# Editing an antibody Fv against a bacterial phosphotransferase

Target, phosphoenolpyruvate--glycerone phosphotransferase from Lactobacillales: MSNLLILVSHSPQITEGLKELLETMVPDDNNRFEVIAAGGTDDGEIGTSVNRILDPILANPDKEIFIFTDMGSAVLSAETALDFLDDDAKSHTHLVKGPLVEGAYVGAVQSTIDRTPEELLQAVKKQS

Starting Fv: VH: QVQLQESGPGLVKPSQTLSLTCSFSGFSLSELESAVGWIRQPSGKGLEWLAYIDWEGKTYYNPSLKSRLTISKDTSKNQVSLKITSVTAADTAVYFCARARLLIIQYWGQGTLVTVSS VL: DIQMTQSTSSLSASVGDRVTITCRASQRIEHYVAWYQQKPGKAVKLLIYYMYQKQSGVPSRFSGSGSGTDYTLTISSLQQEDFATYFCQQIYSPPWTFGQGTKLEIK

Predicted structure:
């Protein structure tokens, strides 16, 4: 099962830039992870969108999903998205604590090796 | 627990203004992505969305009735009101208050019948 | 405006039957569909949202699915309390329109 890494920030450019960084710096020959840049509003402006977080989760019911956030109101949007998941979807969706850039990098690296969701979350926690 | 209760006049004469009030409890309209609004159902017919007011105070109206509708809120009373001007017999319906989040209507009131008749 | 079409206005079935109710959108609306149950004299209940997400407290026999612009609500083993009118709604683009309803009657 491949992992889905969802990046949330008030800036769409921060999440797009981080996506590019992860895809370039973390070799993924076996397609073990996919990155979604979910920053900004639906219109691509500064802010957040619960739907930009929720839509990729609902489109990928067969993946383990990890959400990385940068600021307090981005965390609120991610938590709101989790509130709309049924028990099955929620069981494989994880809101990751820690800094966005460092956390997502560790999450991508951990996705390329055999890790349980708990092991991945612990690796991110150790880095912060 | 979430509750919504509609109140309205029951009977309204043609060309008058129909006023409806929804009193609610168990949630705050200021919750992220919340909206409160109105759905109606003419007898034996389907459901028609009329209006929402959202957590930021932004209003949304069905274009089919747009110039006739006004939705407003009173946050101190936990109330949302709808006015429909220049009513006709076609406005006879059961009117439901609805609480939505991310546009998903999670809670509906019991509905109140409004009849437009001379 | 996006039309939601429930081509079957009335459907008869027996307790224990598997029942499907269909809804077609006039354009692609992705997963932005909700399903509601309306019984005479009762408040309308949300059953399914975002095409397949089940509202808390909804029995496990209810499920939703979709492909392209076609959406279905399935009741896997019909119970006496399930006779009602069922509505789909698109929540993709305003005005947020409902299907005409499908009345499920028990034989």
């Amino acid at each position: 099962m491949s992992n889905l890494l969802i990046l949330v920030s008030h800036s769409p450019q921060i999440t797009e830039g981080l996506k590019e960084l992860l895809e370039t710096m973390v070799p993924d020959d076996n397609n073990r992870f996919e990155v979604i840049a979910a920053g900004g509003t639906d219109d691509g402006e500064i802010g957040t969108s619960v739907n930009r977080i929720l839509d990729p989760i609902l489109a990928n019911p067969d993946k383990e999903i990890f959400i990385f956030t940068d600021m307090g109101s981005a965390v609120l949007s991610a938590e709101t998205a989790l509130d709309f998941l049924d028990d099955d979807a929620k069981s494989h969706t994880h809101l990751v604590k820690g800094p966005l850039v460092e956390g997502a990098y560790v999450g991508a690296v951990q996705s390329t090796i055999d890790r349980t969701p708990e092991e991945l979350l612990q690796a991110v926690k150790k880095q912060s | 627990q979430v509750q919504l209760q509609e109140s309205g006049p029951g009977l309204v004469k043609p060309s008058q203004t129909l006023s409806l009030t929804c009193s609610f409890s168990g949630f705050s309209l200021s919750e992220l992505e919340s909206a409160v609004g109105w759905i109606r159902q003419p007898s034996g017919k389907g459901l028609e969305w009329l209006a929402y007011i959202d957590w930021e105070g932004k209003t949304y109206y069905n274009p089919s009735l747009k110039s006739r509708l006004t939705i407003s809120k009173d946050t101190s009373k936990n109330q949302v009101s709808l006015k429909i001007t220049s009513v006709t017999a076609a406005d006879t319906a059961v009117y439901f208050c609805a609480r939505a989040r991310l546009l998903i209507i999670q809670y509906w009131g019991q509905g109140t019948l409004v009849t437009v008749s001379s | 405006d996006i039309q939601m079409t429930q081509s079957t206005s009335s459907l008869s079935a027996s307790v224990g039957d598997r029942v499907t109710i269909t809804c077609r959108a006039s354009q692609r609306i992705e997963h932005y569909v909700a399903w509601y149950q309306q019984k005479p004299g009762k408040a309308v209940k949300l059953l399914i949202y975002y095409m397949y997400q089940k509202q808390s407290g909804v029995p496990s026999r209810f499920s939703g699915s979709g492909s392209g612009t076609d959406y279905t609500l399935t009741i896997s083993s019909l119970q006496q309390e399930d006779f009602a009118t069922y509505f789909c709604q698109q929540i993709y683009s305003p005005p947020w329109t409902f299907g005409q309803g499908t009345k499920l009657e028990i034989k």

The site was largely helical. H: and L: mark the binder's heavy and light chains, each numbered sequentially, and unprefixed residues are the target's. Phe84 was surrounded by H:Arg101, H:Leu102, H:Ile104 and L:Tyr49. CDR-L2 ran along Asn51, Leu54, Leu58 and the loop residue Asp86, CDR-L1 met Asp55, and CDR-H1 lay against Leu76 and Thr80.

None of these binders was made or assayed; all structures and outcomes were computed. Each mutant was built on and compared with the reference, the best design up to that point.

## Around Phe84 and Asp55

The first mutant combined H:arginine 101 to glutamate, L:tyrosine 49 to aspartate, L:tyrosine 50 to lysine and L:glutamine 53 to threonine. H:Arg101 and L:Tyr49 had rested on Phe84, L:Tyr50 had hydrogen-bonded to Asn51 while covering Leu54 and Leu58, and L:Gln53 had touched Leu58 and Asp86. Computed binding went down sharply. No reliable pose emerged. Putting charges in place of aromatic rings beside hydrophobic residues was a plausible cause, though no single edit could be blamed.

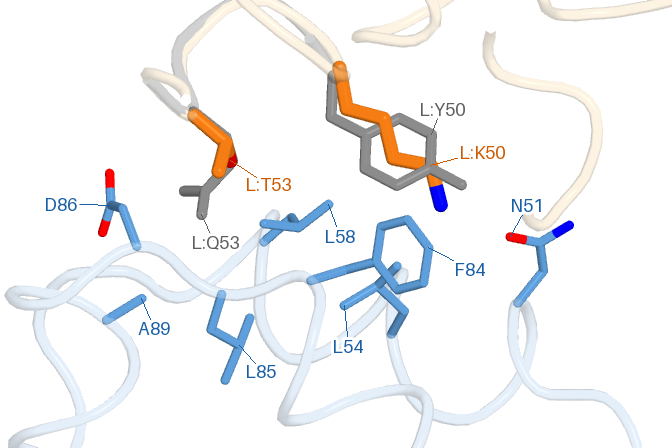
L:tyrosine 50 to lysine and L:glutamine 53 to threonine are overlaid on the earlier pose near Asn51, Leu58 and Asp86, with old side chains gray, new ones orange and target residues blue. Here and below, any dashes link polar atoms that lie close in one sampled model; some don't hold up in repeat predictions, and the text doesn't count them.

H:arginine 101 to glutamine removed the charge from a side chain lying against Phe84. The result was a predicted loss. Glutamine still touched the ring, so the contacts did not explain it; perhaps its shorter stem offered less nonpolar surface.

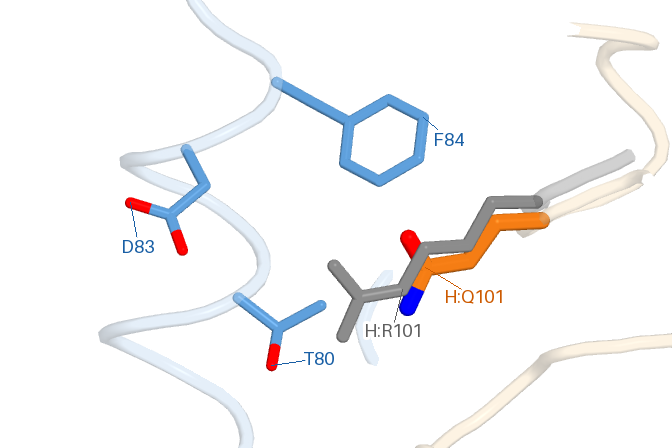
H:arginine 101 to glutamine is shown with Thr80, Asp83 and Phe84.

H:arginine 101 to methionine, at the same Phe84 contact, was paired with L:lysine 54 to arginine, where the lysine had only grazed Asp86. A large predicted loss followed. The Fv could not be placed with confidence, leaving no contacts to explain the drop.

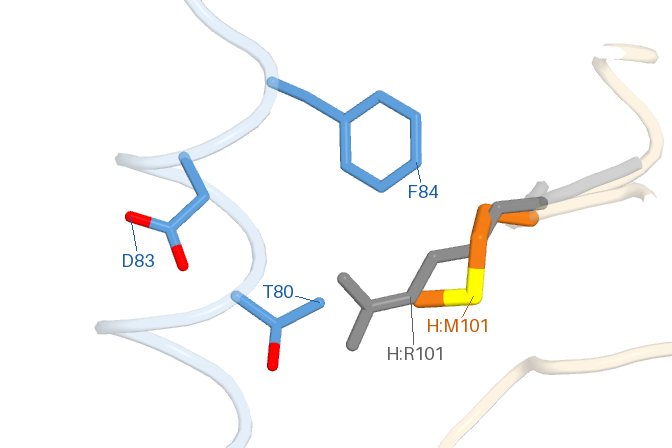
H:arginine 101 to methionine appears beside Thr80, Asp83 and Phe84.

Next came H:isoleucine 104 to methionine with L:histidine 31 to asparagine. The isoleucine had pressed on Phe84, and the histidine had hydrogen-bonded to Asp55. Computed binding fell steeply, and the pose became uncertain. A more flexible chain at Phe84 or a shorter reach toward Asp55 might have been responsible.

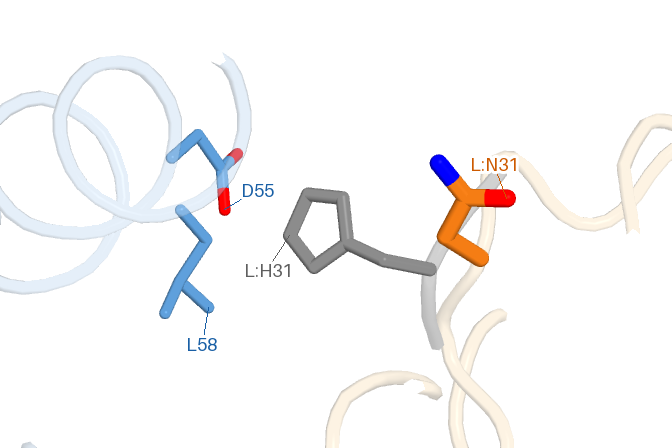
L:histidine 31 to asparagine is drawn with Asp55 and Leu58.

Another mutant carried H:isoleucine 104 to valine, L:tyrosine 32 to arginine, L:lysine 54 to arginine and L:tryptophan 96 to tyrosine. H:Ile104 had touched Phe84, L:Tyr32 had hydrogen-bonded to Asp55, L:Lys54 had brushed Asp86, and L:Trp96 had made no lasting contact. Computed binding went up, and all four edits entered the reference.

L:Arg32 formed a salt bridge with Asp55, and L:Arg54 made a backbone hydrogen bond to Asp86. H:Val104 stayed on Phe84, while L:Tyr96 remained unengaged. Elsewhere H:Glu33 reached Val50 and L:Tyr50 reached Phe84, as H:Arg101 eased off Phe84 and L:His31 left Asp55. Charge pairing at Asp55 was a likely contributor, but the edits were not separated.

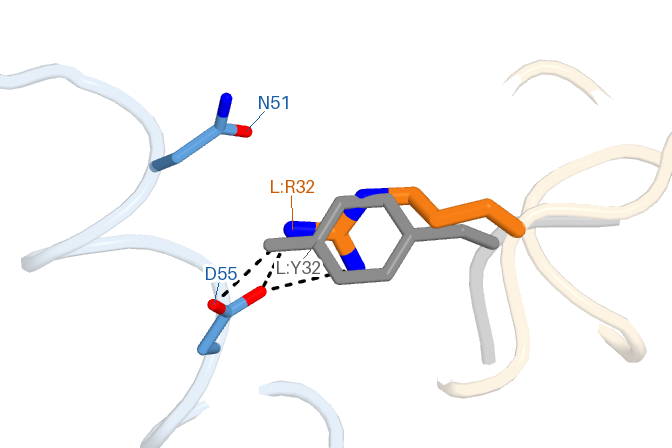
L:tyrosine 32 to arginine is shown beside Asn51 and Asp55.

## CDR-H1, CDR-L2 and the periphery

H:leucine 32 to isoleucine was combined with L:tyrosine 49 to valine, L:tyrosine 50 to valine and L:arginine 54 to tryptophan. The leucine had covered Leu76 and Thr80, and the arginine had bonded to Asp86. Both tyrosines had flanked Phe84, with L:Tyr49 hydrogen-bonding to its backbone and L:Tyr50 to Asn51. The predicted loss was large. No dependable pose remained, possibly because valine could supply neither the reach nor the hydroxyl of tyrosine, though the other edits may also have mattered.

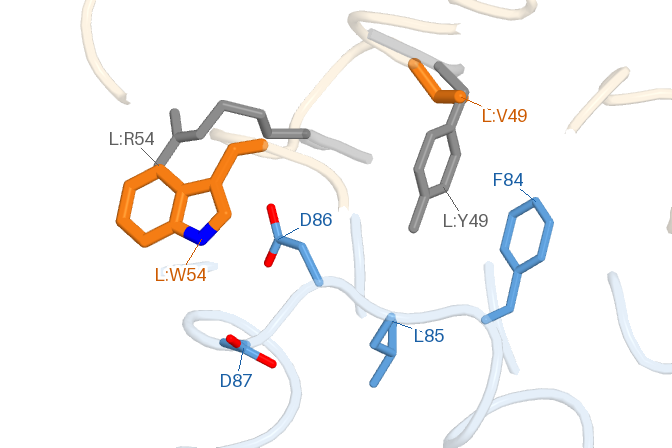
L:arginine 54 to tryptophan and L:tyrosine 49 to valine are superimposed on the earlier pose near Phe84, Leu85 and Asp86.

H:glutamate 33 to tyrosine put a ring where the glutamate had leaned on Val50. Computed binding went far down. The tyrosine still met Val50, but neighbouring H:Leu32 lost Thr80, suggesting that the extra bulk had shifted the loop.

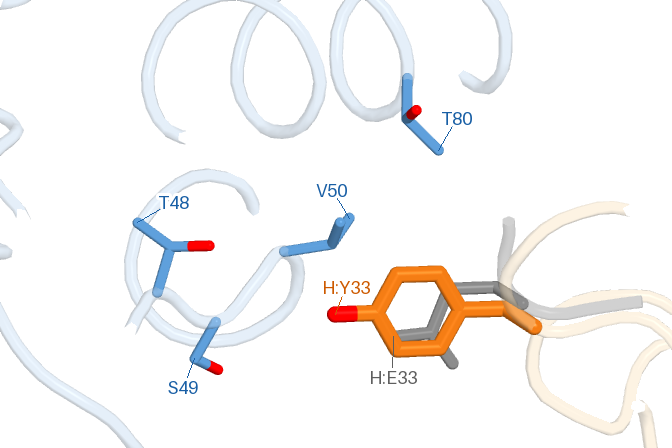
H:glutamate 33 to tyrosine appears with Thr48, Ser49, Val50 and Thr80.

In CDR-H2, H:threonine 59 to lysine replaced a residue with no sustained target contact. Computed binding was essentially unchanged, and the edit was not kept. The lysine found no partner either, presumably because it sat too far away.

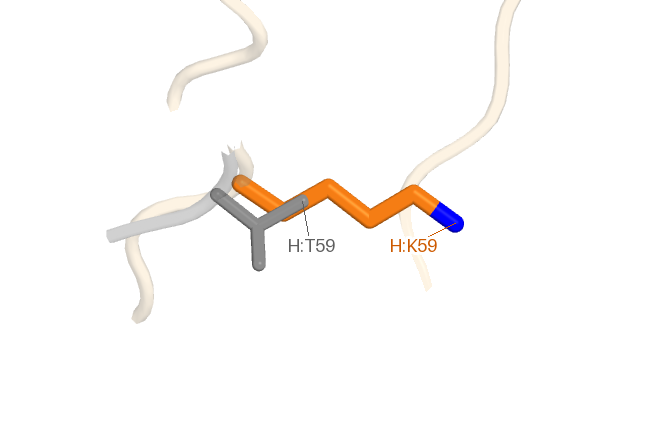
H:threonine 59 to lysine is shown with no target residue near enough to draw.

## CDR-H3 and its flanking loops

H:arginine 101 to methionine was then made alone, in a reference where the arginine only skimmed Thr80 and Phe84. It brought a predicted gain and was carried forward. Methionine settled against Phe84, where a long, nonpolar chain probably suited the ring. H:Met101 and L:Arg54 had together given a large predicted loss in the starting Fv, so their value evidently depended on the other edits adopted since.

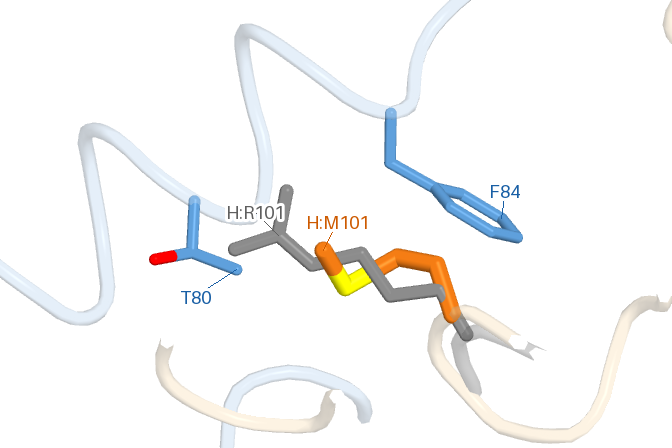
H:arginine 101 to methionine is drawn beside Thr80 and Phe84.

H:leucine 32 to proline and H:glutamate 33 to glycine altered the stretch of CDR-H1 that touched Leu76, Thr80 and Val50. Computed binding dropped a long way. Neither new residue held a contact, and L:Tyr50 lost its hydrogen bond to Asn51. The pair removed packing surface and may also have reshaped the loop, since proline restricts a backbone and glycine loosens it.

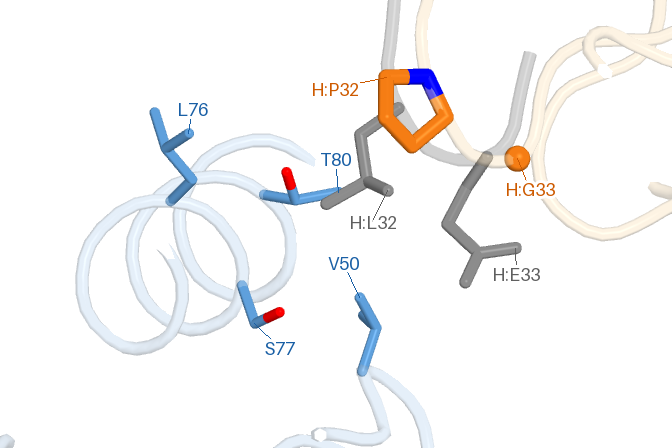
H:leucine 32 to proline and H:glutamate 33 to glycine appear with Val50, Leu76, Ser77 and Thr80.

L:arginine 32 to glycine changed the residue salt-bridged to Asp55. This produced a large predicted loss, with no trustworthy pose. Glycine had no side chain to offer the carboxylate, and the result supported the idea that the arginine helped anchor the light chain.

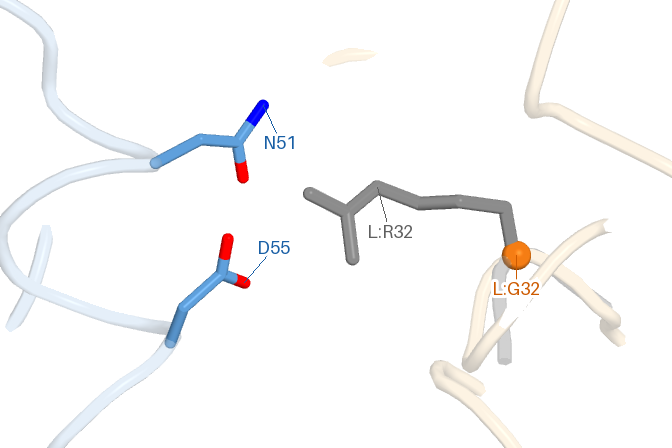
L:arginine 32 to glycine is overlaid on the earlier pose beside Asn51 and Asp55.

H:leucine 103 to asparagine and H:valine 104 to threonine made CDR-H3 more polar. The leucine had lacked a stable contact, while the valine had touched Phe84. Computed binding rose, and this mutant became the reference. H:Asn103 stayed unengaged, H:Thr104 kept the Phe84 contact with a shape much like valine's, and H:Leu32 picked up Ser77. A small repositioning of the heavy chain was possible, but neither edit could be credited alone.

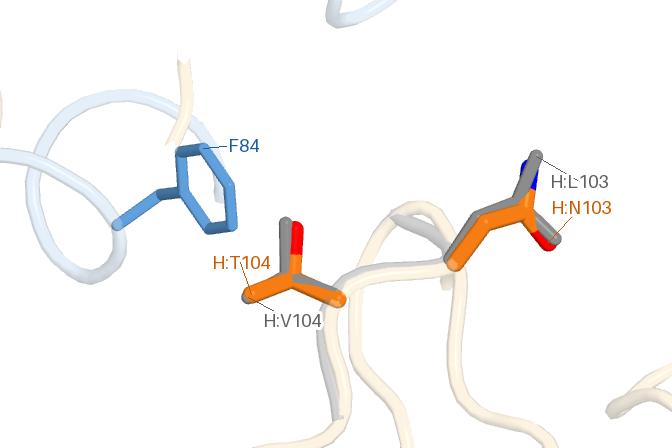
H:valine 104 to threonine and H:leucine 103 to asparagine are shown with Phe84.

## Between Asn51 and Leu58

L:tyrosine 50 to proline replaced a residue that hydrogen-bonded to Asn51 and lay against Leu58 and Phe84. Computed binding went down heavily, and the complex could not be modelled reliably. Proline probably gave up both the packing and the hydrogen bond, and may have distorted CDR-L2.

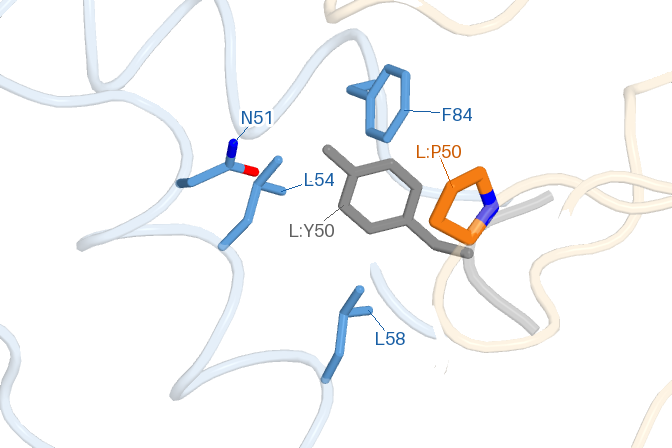
L:tyrosine 50 to proline is placed on the earlier pose among Asn51, Leu54, Leu58 and Phe84.

L:tyrosine 50 to leucine set an aliphatic side chain at the same junction of Asn51, Leu58 and Phe84. There was a predicted loss, though a smaller one than with proline. Leucine kept Leu58 and Phe84 but made no bond to Asn51, suggesting that hydrophobic packing did only part of the tyrosine's work.

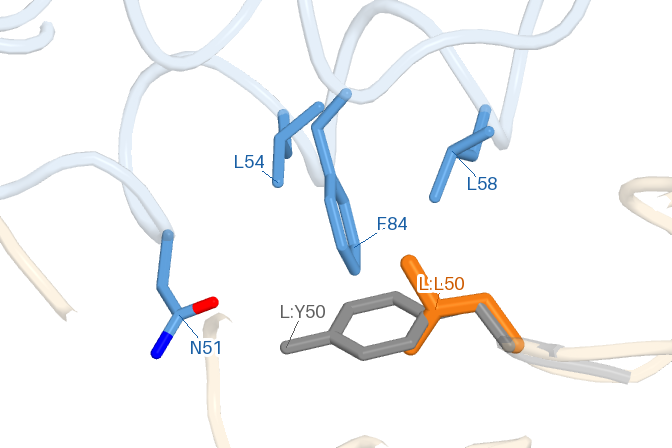
L:tyrosine 50 to leucine appears among Asn51, Leu54, Leu58 and Phe84.

## The whole interface

Best design overall: VH: QVQLQESGPGLVKPSQTLSLTCSFSGFSLSELESAVGWIRQPSGKGLEWLAYIDWEGKTYYNPSLKSRLTISKDTSKNQVSLKITSVTAADTAVYFCARAMLNTIQYWGQGTLVTVSS VL: DIQMTQSTSSLSASVGDRVTITCRASQRIEHRVAWYQQKPGKAVKLLIYYMYQRQSGVPSRFSGSGSGTDYTLTISSLQQEDFATYFCQQIYSPPYTFGQGTKLEIK

It carried H:Met101, H:Asn103, H:Thr104, L:Arg32, L:Arg54 and L:Tyr96. Its predicted gain over the starting Fv was large, and its interface was modelled with confidence.

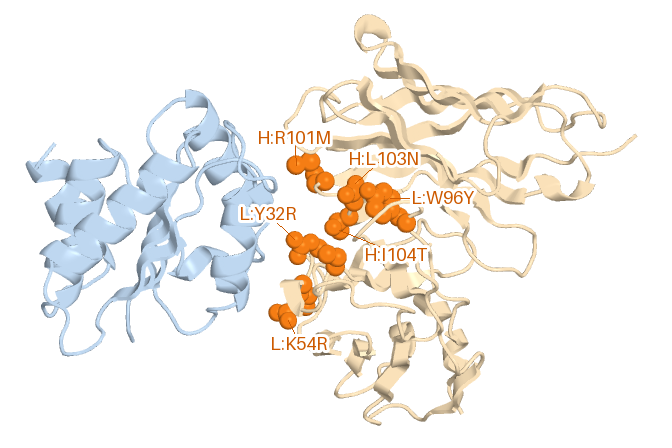
The final complex is shown with the target pale blue, the binder pale orange and the side chains changed from the start as orange spheres.

The predictions favored a mostly nonpolar enclosure for Phe84, formed by H:Met101, H:Leu102, a small branched residue at H:104, and tyrosines at L:49 and L:50. Those tyrosines also supplied hydrogen bonds, to the target backbone and Asn51 respectively. Around this core, the predictions favored arginine at L:32 opposite Asp55, and leucine at H:32 against Val50, Leu76, Ser77 and Thr80. L:Tyr52, L:Gln53 and L:Arg54 added backbone hydrogen bonds at Leu58 and Asp86, though none was varied alone.

The predictions argued against losing L:Tyr50 or L:Arg32, against glutamine at H:101 or a bulky ring at H:33, and against proline with glycine in CDR-H1. They favored methionine at H:101 only after other residues had changed, so an edit rejected in one background could merit another try in the next.